Client: My target is the restriction system protein Mrr-like N-terminal domain-containing protein, from bacteria. The site mixes small nonpolar side chains with charged ones on a largely helical surface. How does a nanobody cover the first kind while accommodating the second?

Target: MEAEVASAITESELYVPLLQILDKAPGGFMTTAAIVVELENLFQPEGIDAEILKNRSDTHFSQKVRNIISHKNVPGNPINDGLVIYHSKRHGLEITDAGRAYLKRKGL

Starting nanobody: QVQLVESGGGLVQPGGRLRLSCAASGFTFRRYAMQWYRQSPGTERELVAAISGGDGFTDYGDSVKGRFTISRDNAKTTVYLEMNSLKPEDTATYYCSAQRGILEYWGRGTQVTVSS

Modelled complex:
Amino acid sequence: MEAEVASAITESELYVPLLQILDKAPGGFMTTAAIVVELENLFQPEGIDAEILKNRSDTHFSQKVRNIISHKNVPGNPINDGLVIYHSKRHGLEITDAGRAYLKRKGL
Amino acid sequence: QVQLVESGGGLVQPGGRLRLSCAASGFTFRRYAMQWYRQSPGTERELVAAISGGDGFTDYGDSVKGRFTISRDNAKTTVYLEMNSLKPEDTATYYCSAQRGILEYWGRGTQVTVSS
């Protein structure tokens, strides 16, 4: 008997869409809040991802987006891999030339 | 056409408070992140506060965290900045910004002056 698995968007499923929206953004940069909005517009999260985090005003989906920054030292993460720069003082992310090259190599 | 109109700026003493408003029209407000930036002459524009559209995630520049609060009213298509414990270094032109992907709009700004 298979256990019920919540339908949820994984953090890694956000990586390519993140690169794509940054690639199109002015200056290749977006604030974290703008990234959350744009990815929400693209994914239209439902179920557990649309639920408000306990004792917070934001959703599990928005937390997954912010976790890209929290997990910036994990191999495969776009910040770790040099595809994106996290700008802590600007509160946002910027795509690098390597990130744009990655998209071109994948036909994205 | 898109409009972002800031209001609520003015002259205030150190330690004072102000509430800025930014009335938005011409776009689907709830689908945009709303942001406040500020700039003094001769400096780069800096992020003051940001709020997402869908879930209300907020973020603040380090120098204003704990003193300023951003909020939005999607029914009134208005974003607010509550400014408390104002300091002379908060003196700047404050700009409202809306962003969704490649779309980015800016207001004309409102002056805030904190002077003893």

Consultant: Every structure and binding effect here is a computational judgment of a modelled interface, never a measurement. Numbering is sequential along each chain, with no antibody scheme, and mutations always refer to the binder.

Initially, the binder's CDR1 meets target T31, A33, A34, V37 and N41. In CDR2, F57 lies against target T32, A33 and R66, while D59 hydrogen-bonds to target H91. CDR3 reaches target K24, A34 and E38. Each mutant is made from, and compared with, the incumbent, the best design so far.

Client: What does G56->S/F57->H do to affinity?

Consultant: It sharply lowers predicted affinity. Binder G56 only grazes target S57, so replacing the well-packed phenyl ring with a more polar one is the likelier cause. The mutant has no reliable pose to check.

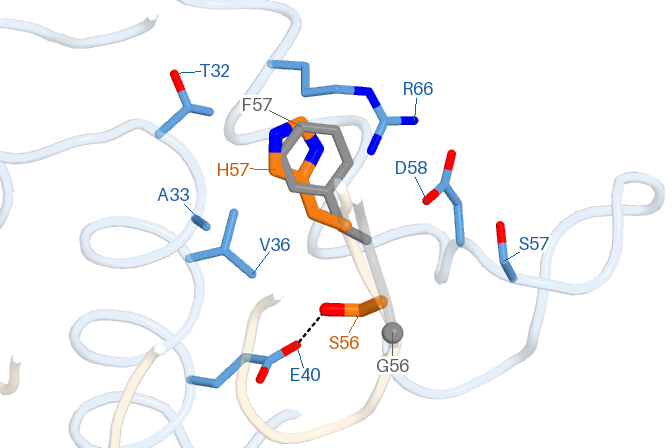
G56->S/F57->H near target T32, A33, S57 and R66, with old side chains gray, new ones orange and target residues blue. Each close-up shows one of several predicted models, with close polar atoms joined by dashes; the description keeps to bonds found in a majority of the models.

Client: Does F57->K alone make it bind better?

Consultant: No, it is predicted to bind far worse, with no dependable pose. Lysine probably cannot replace the ring's flat packing surface, and it brings positive charge toward target R66.

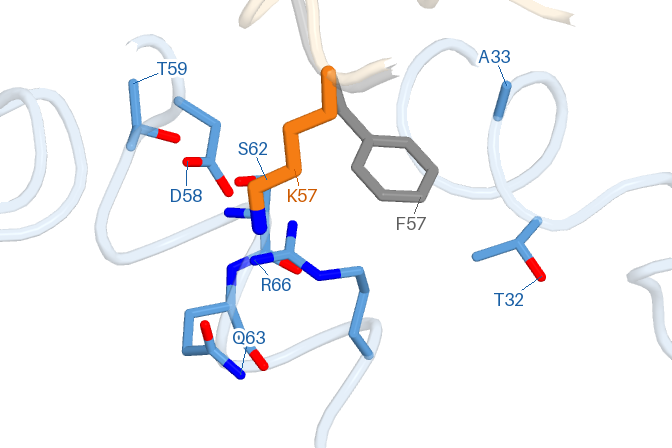
F57->K laid onto the earlier pose, near target T32, A33 and R66.

Client: Imagine the incumbent with only G53->A/L103->V. How does it compare?

Consultant: Its computed affinity is lower, and its placement uncertain. Binder G53 brushes target V37, while L103 in CDR3 has no lasting contact. The contacts don't explain the loss.

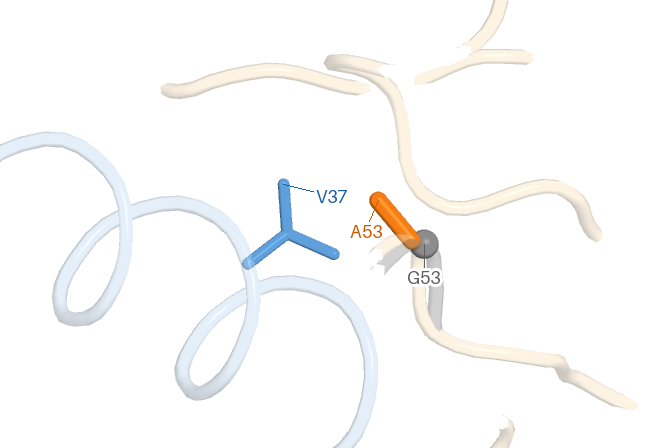
G53->A beside target V37.

Client: Does G56->R/R100->L push affinity up or down?

Consultant: Down, in the prediction. Binder G56 skims target S57, and R100 skims target E38 and N41. The mutant cannot be placed reliably; lost glycine flexibility or lost attraction to that glutamate could contribute.

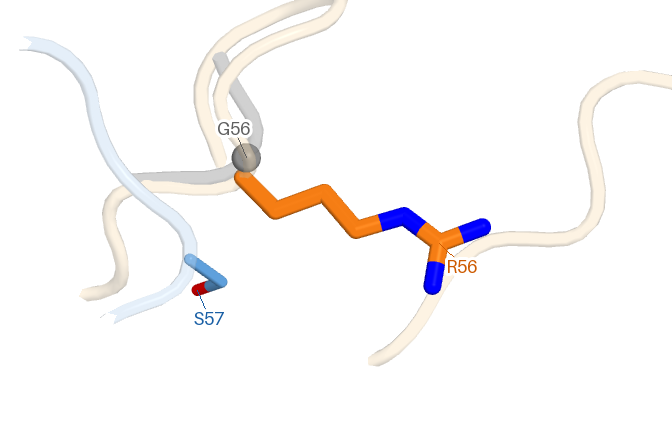
G56->R beside target S57.

Client: Would ordering G54->P give me a better binder?

Consultant: No, an equivalent one is expected. Only a faint contact with target E40 disappears, and CDR2 apparently tolerates a rigid residue here. The starting design remains the incumbent.

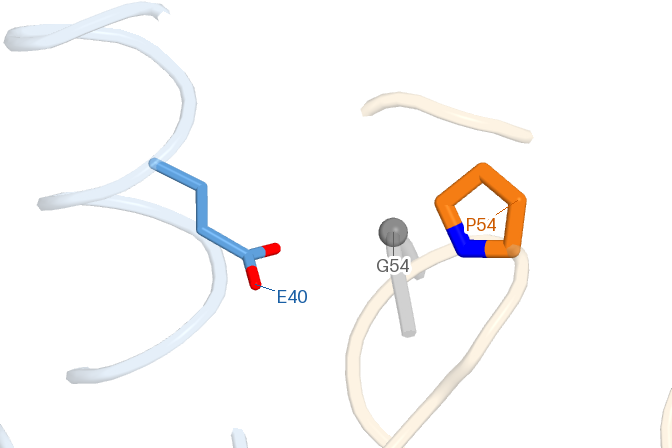
G54->P beside target E40.

Client: Does R31->S/E104->L cost us any binding?

Consultant: No, it gains predicted binding and becomes the incumbent. In CDR1, S31 keeps the backbone hydrogen bond to target N41, though arginine's side-chain bond goes. In CDR3, L104 packs against target P26, which glutamate hardly reaches. Leucine suits that nonpolar ring, but neither mutation is isolated.

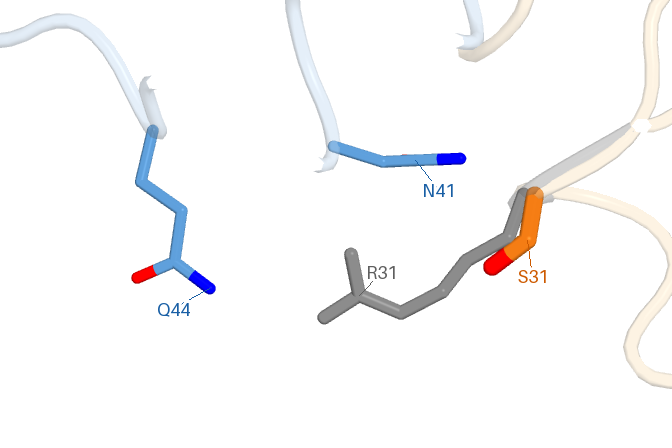
R31->S near target N41 and Q44.

Client: What does G53->E/D59->N do to affinity?

Consultant: Predicted affinity plunges, and no trustworthy pose emerges. Asparagine removes the charge from the binder's partner for target H91, while glutamate puts a charge near nonpolar target V37. Either could hurt.

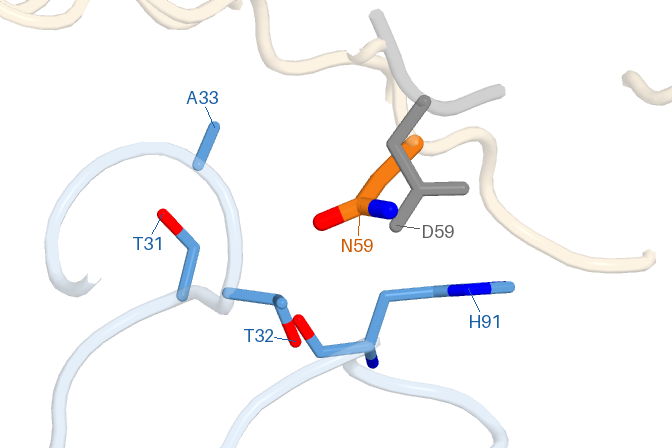
D59->N near target T31, T32, A33 and H91.

Client: Does A33->V/G53->L improve binding?

Consultant: No, modelled binding is worse. Both new side chains pack against target V37, and framework L47 gains contacts with target K89 and R90, but binder F57 loses target T32. The bulk may shift the binder out of a better fit.

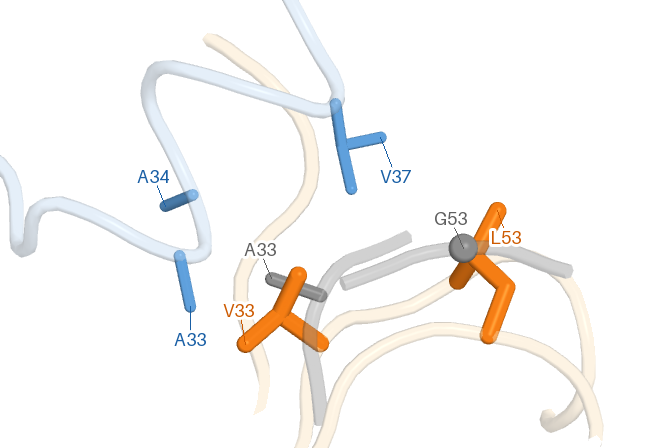
A33->V/G53->L near target A33, A34 and V37.

Client: How would a version with Y32->F/D55->S compare?

Consultant: It has higher predicted affinity, and both mutations carry forward. Binder position 32 grazes target V37 either way. Binder D55 merely brushes target S57, whereas S55 hydrogen-bonds to target E40, packs against target T59 and bonds to it backbone to backbone. Removing a negative charge near that glutamate plausibly lets CDR2 settle closer, though the pairing leaves credit uncertain.

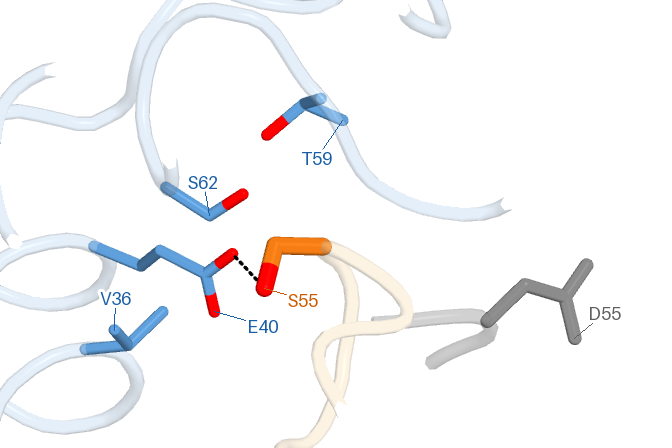
D55->S near target E40, T59 and S62, with the old binder laid onto the new pose.

Client: Which way does G56->Q/F57->Y move affinity?

Consultant: Down, by the prediction. Tyrosine keeps the ring's contacts, and glutamine, like glycine, only skims target S57 and D58. However, binder S55 loses its backbone bond to target T59, suggesting a disturbed loop.

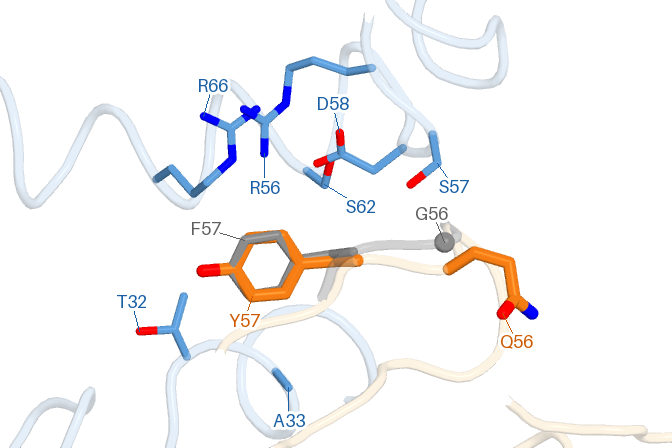
G56->Q/F57->Y near target T32, A33, S57, D58 and R66.

Client: Would A33->F/S55->I give me a better binder?

Consultant: No, a far worse one is predicted, with no credible pose. Isoleucine lacks serine's hydroxyl for bonding to target E40, and phenylalanine may crowd the helix at target A33, A34 and V37.

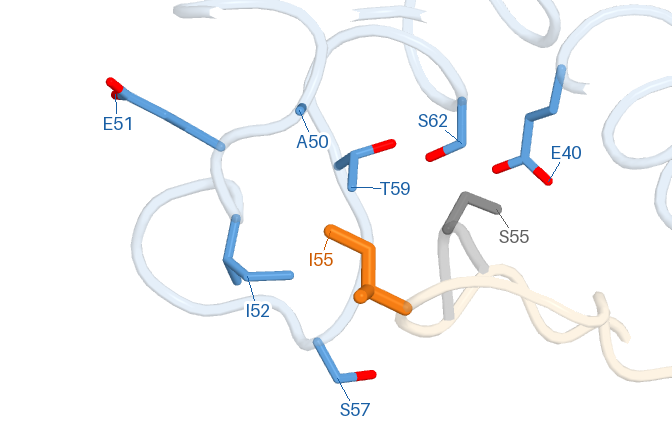
S55->I laid onto the earlier pose, near target E40, T59 and S62.

Client: Does I102->P cost us anything?

Consultant: No, computed binding improves, making this the incumbent. Isoleucine lightly touches target K24 and P26; proline does too, and also grazes target A25. With so little contact change, stiffening of CDR3 is one possibility.

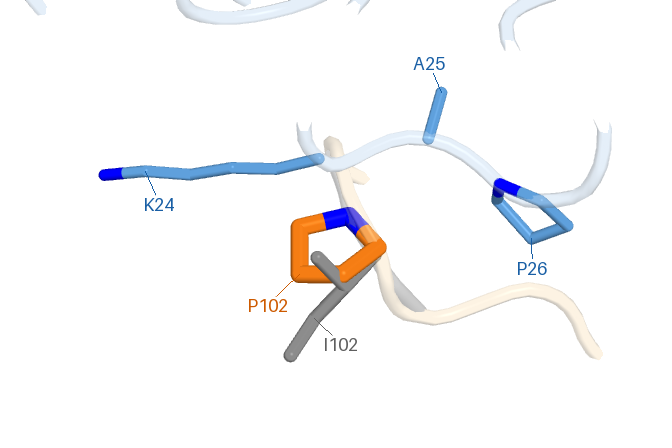
I102->P near target K24, A25 and P26.

Client: What does I51->F/R100->Q do to affinity?

Consultant: It raises predicted affinity, so both are kept. Binder position 51 still hardly touches target A33, and Q100 gives up arginine's salt bridge with target E38. Some packing against target V37, T31 and T59 also goes, but binder S52 gains a hydrogen bond to the backbone of target A33. CDR2 may sit better, though the contacts don't clearly explain the gain.

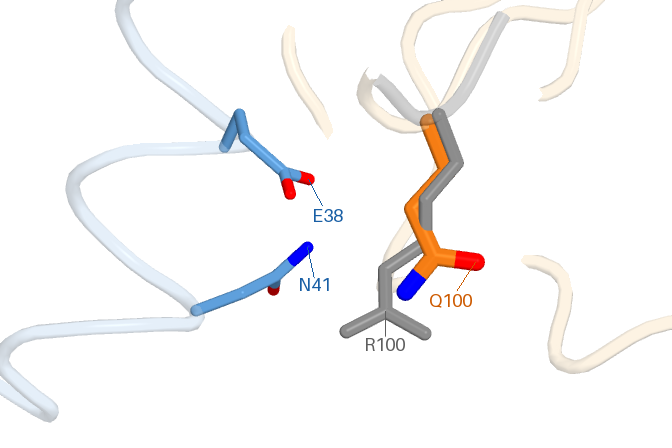
R100->Q near target E38 and N41.

Client: Does G54->Q/D59->G make it bind better?

Consultant: No, it is expected to bind far worse. Binder Q54 retains glycine's backbone bond to target E40, but G59 loses both the hydrogen bond and the packing with target H91. Binder S52 also trades its new bond for packing. Losing the histidine contact seems the likelier cause.

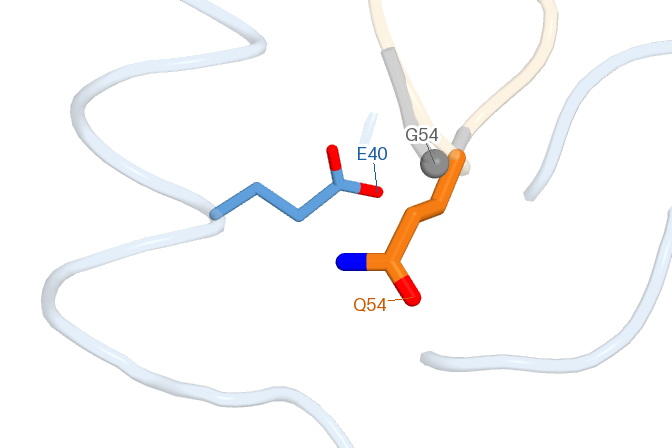
G54->Q beside target E40.

Client: Suppose only F57->S/Q99->E changes. How does affinity compare?

Consultant: It is predicted to be much lower, with the pose unresolved. Serine cannot fill the place of a ring that now contacts target T32, A33, V36, D58 and R66. Glutamate also adds charge where binder Q99 rests on target A34, which may compound the loss.

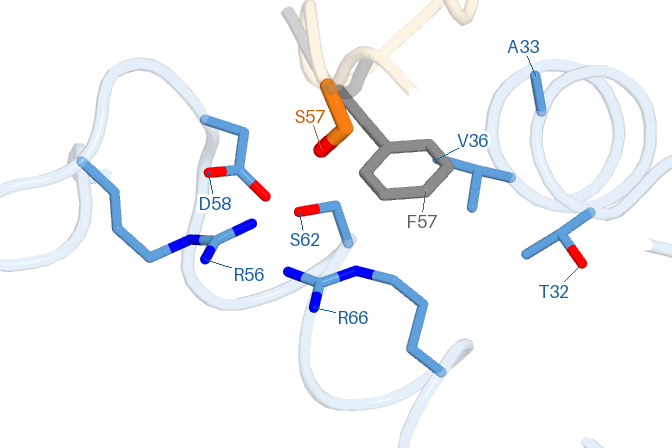
F57->S laid onto the earlier pose, near target T32, A33, V36, D58 and R66.

Client: Does Q100->I/G101->S send affinity up or down?

Consultant: Down, as modelled. Isoleucine loses glutamine's light contacts, and serine loses glycine's backbone bond to target E38. Binder Q99 gains target M30, but binder L104 leaves target P26. CDR3 may need glycine to hold its shape.

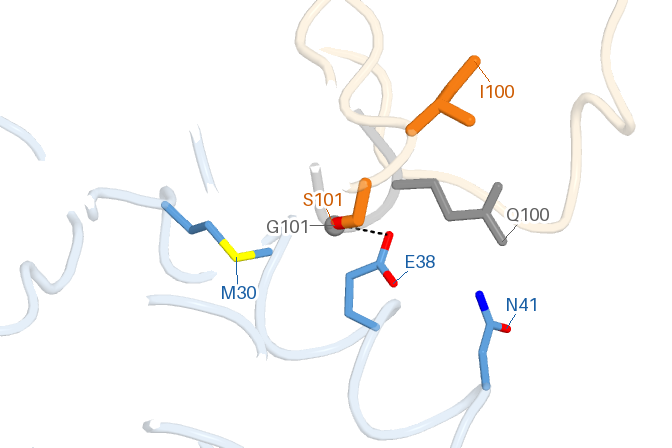
Q100->I/G101->S near target M30, E38 and N41.

Client: Would ordering F57->Q/D59->W get me a better binder?

Consultant: No, the prediction is a far worse one that cannot be placed with confidence. It replaces both the ring beside target R66 and the aspartate bonded to target H91, probably removing two anchors together.

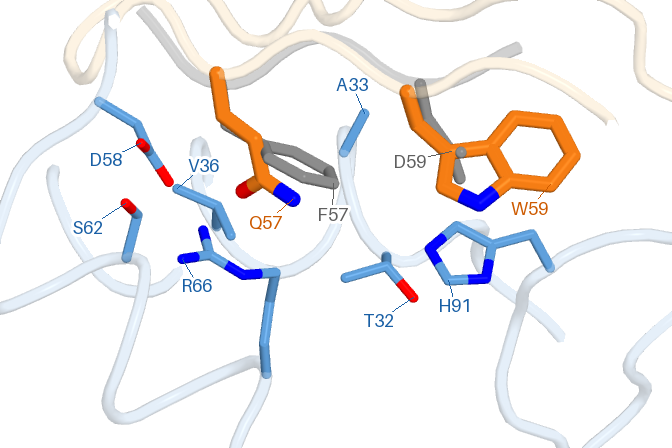
F57->Q/D59->W near target T32, A33, R66 and H91.

Client: Does G54->Y/G56->V cost any binding?

Consultant: Yes, predicted binding falls. Tyrosine keeps the backbone bond to target E40 and adds packing there, while valine still only skims target S57 and D58. Packing grows elsewhere too, but binder S52 loses its bond to target A33, which may matter more.

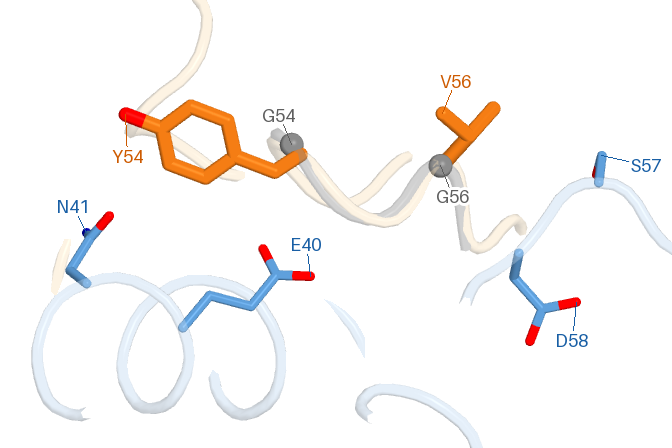
G54->Y/G56->V near target E40, N41, S57 and D58.

Client: What does F32->Y/P102->S do to affinity?

Consultant: Nothing meaningful; predicted affinity holds and the incumbent stays. Either ring grazes target V37. Proline packs against target K24 in the incumbent, while serine only brushes that region, so neither this packing nor proline's rigidity appears essential.

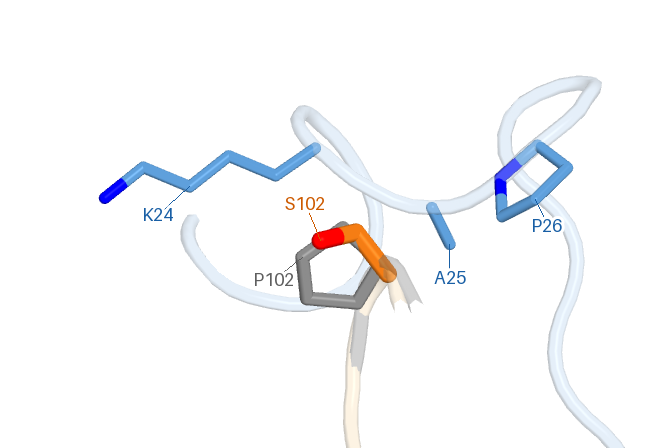
P102->S near target K24, A25 and P26.

Client: Which design comes out best overall?

Consultant: The one carrying R31->S/Y32->F/I51->F/D55->S/R100->Q/I102->P/E104->L. It is predicted to bind far better than the start, with a confidently modelled interface.

Final nanobody: QVQLVESGGGLVQPGGRLRLSCAASGFTFRSFAMQWYRQSPGTERELVAAFSGGSGFTDYGDSVKGRFTISRDNAKTTVYLEMNSLKPEDTATYYCSAQQGPLLYWGRGTQVTVSS

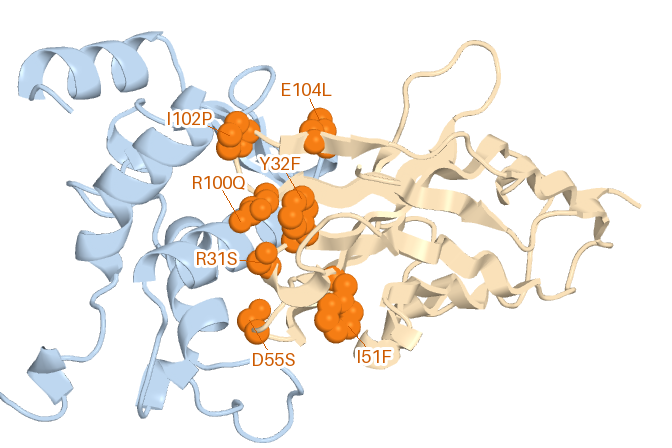
The final complex, with the target pale blue, the binder pale orange and side chains that differ from the start as orange spheres.

Client: So what does this target want from a binder?

Consultant: The predictions favor an interface built around CDR2. That means phenylalanine at binder 57, against target T32, A33, V36, D58 and R66, and aspartate at binder 59 for target H91. Small, neutral serines suit binder 52 and 55, bonding to target A33, E40 and T59.

Around that core, they favor alanine at binder 33 against the helix, glycine at binder 101 for its backbone bond to target E38, and leucine at binder 104 on target P26. Binder S31 and Q35 add hydrogen bonds, and binder L47 and Q99 add packing. Binder positions 32, 54 and 102 tolerate some change.

They disfavor replacing binder F57 or D59, enlarging binder A33, G53, G56 or G101, and putting acid or nonpolar bulk at binder 55. Most of that evidence comes from paired mutations, so individual blame is tentative. Extra packing that displaces existing hydrogen bonds or ring contacts tends to lower predicted affinity.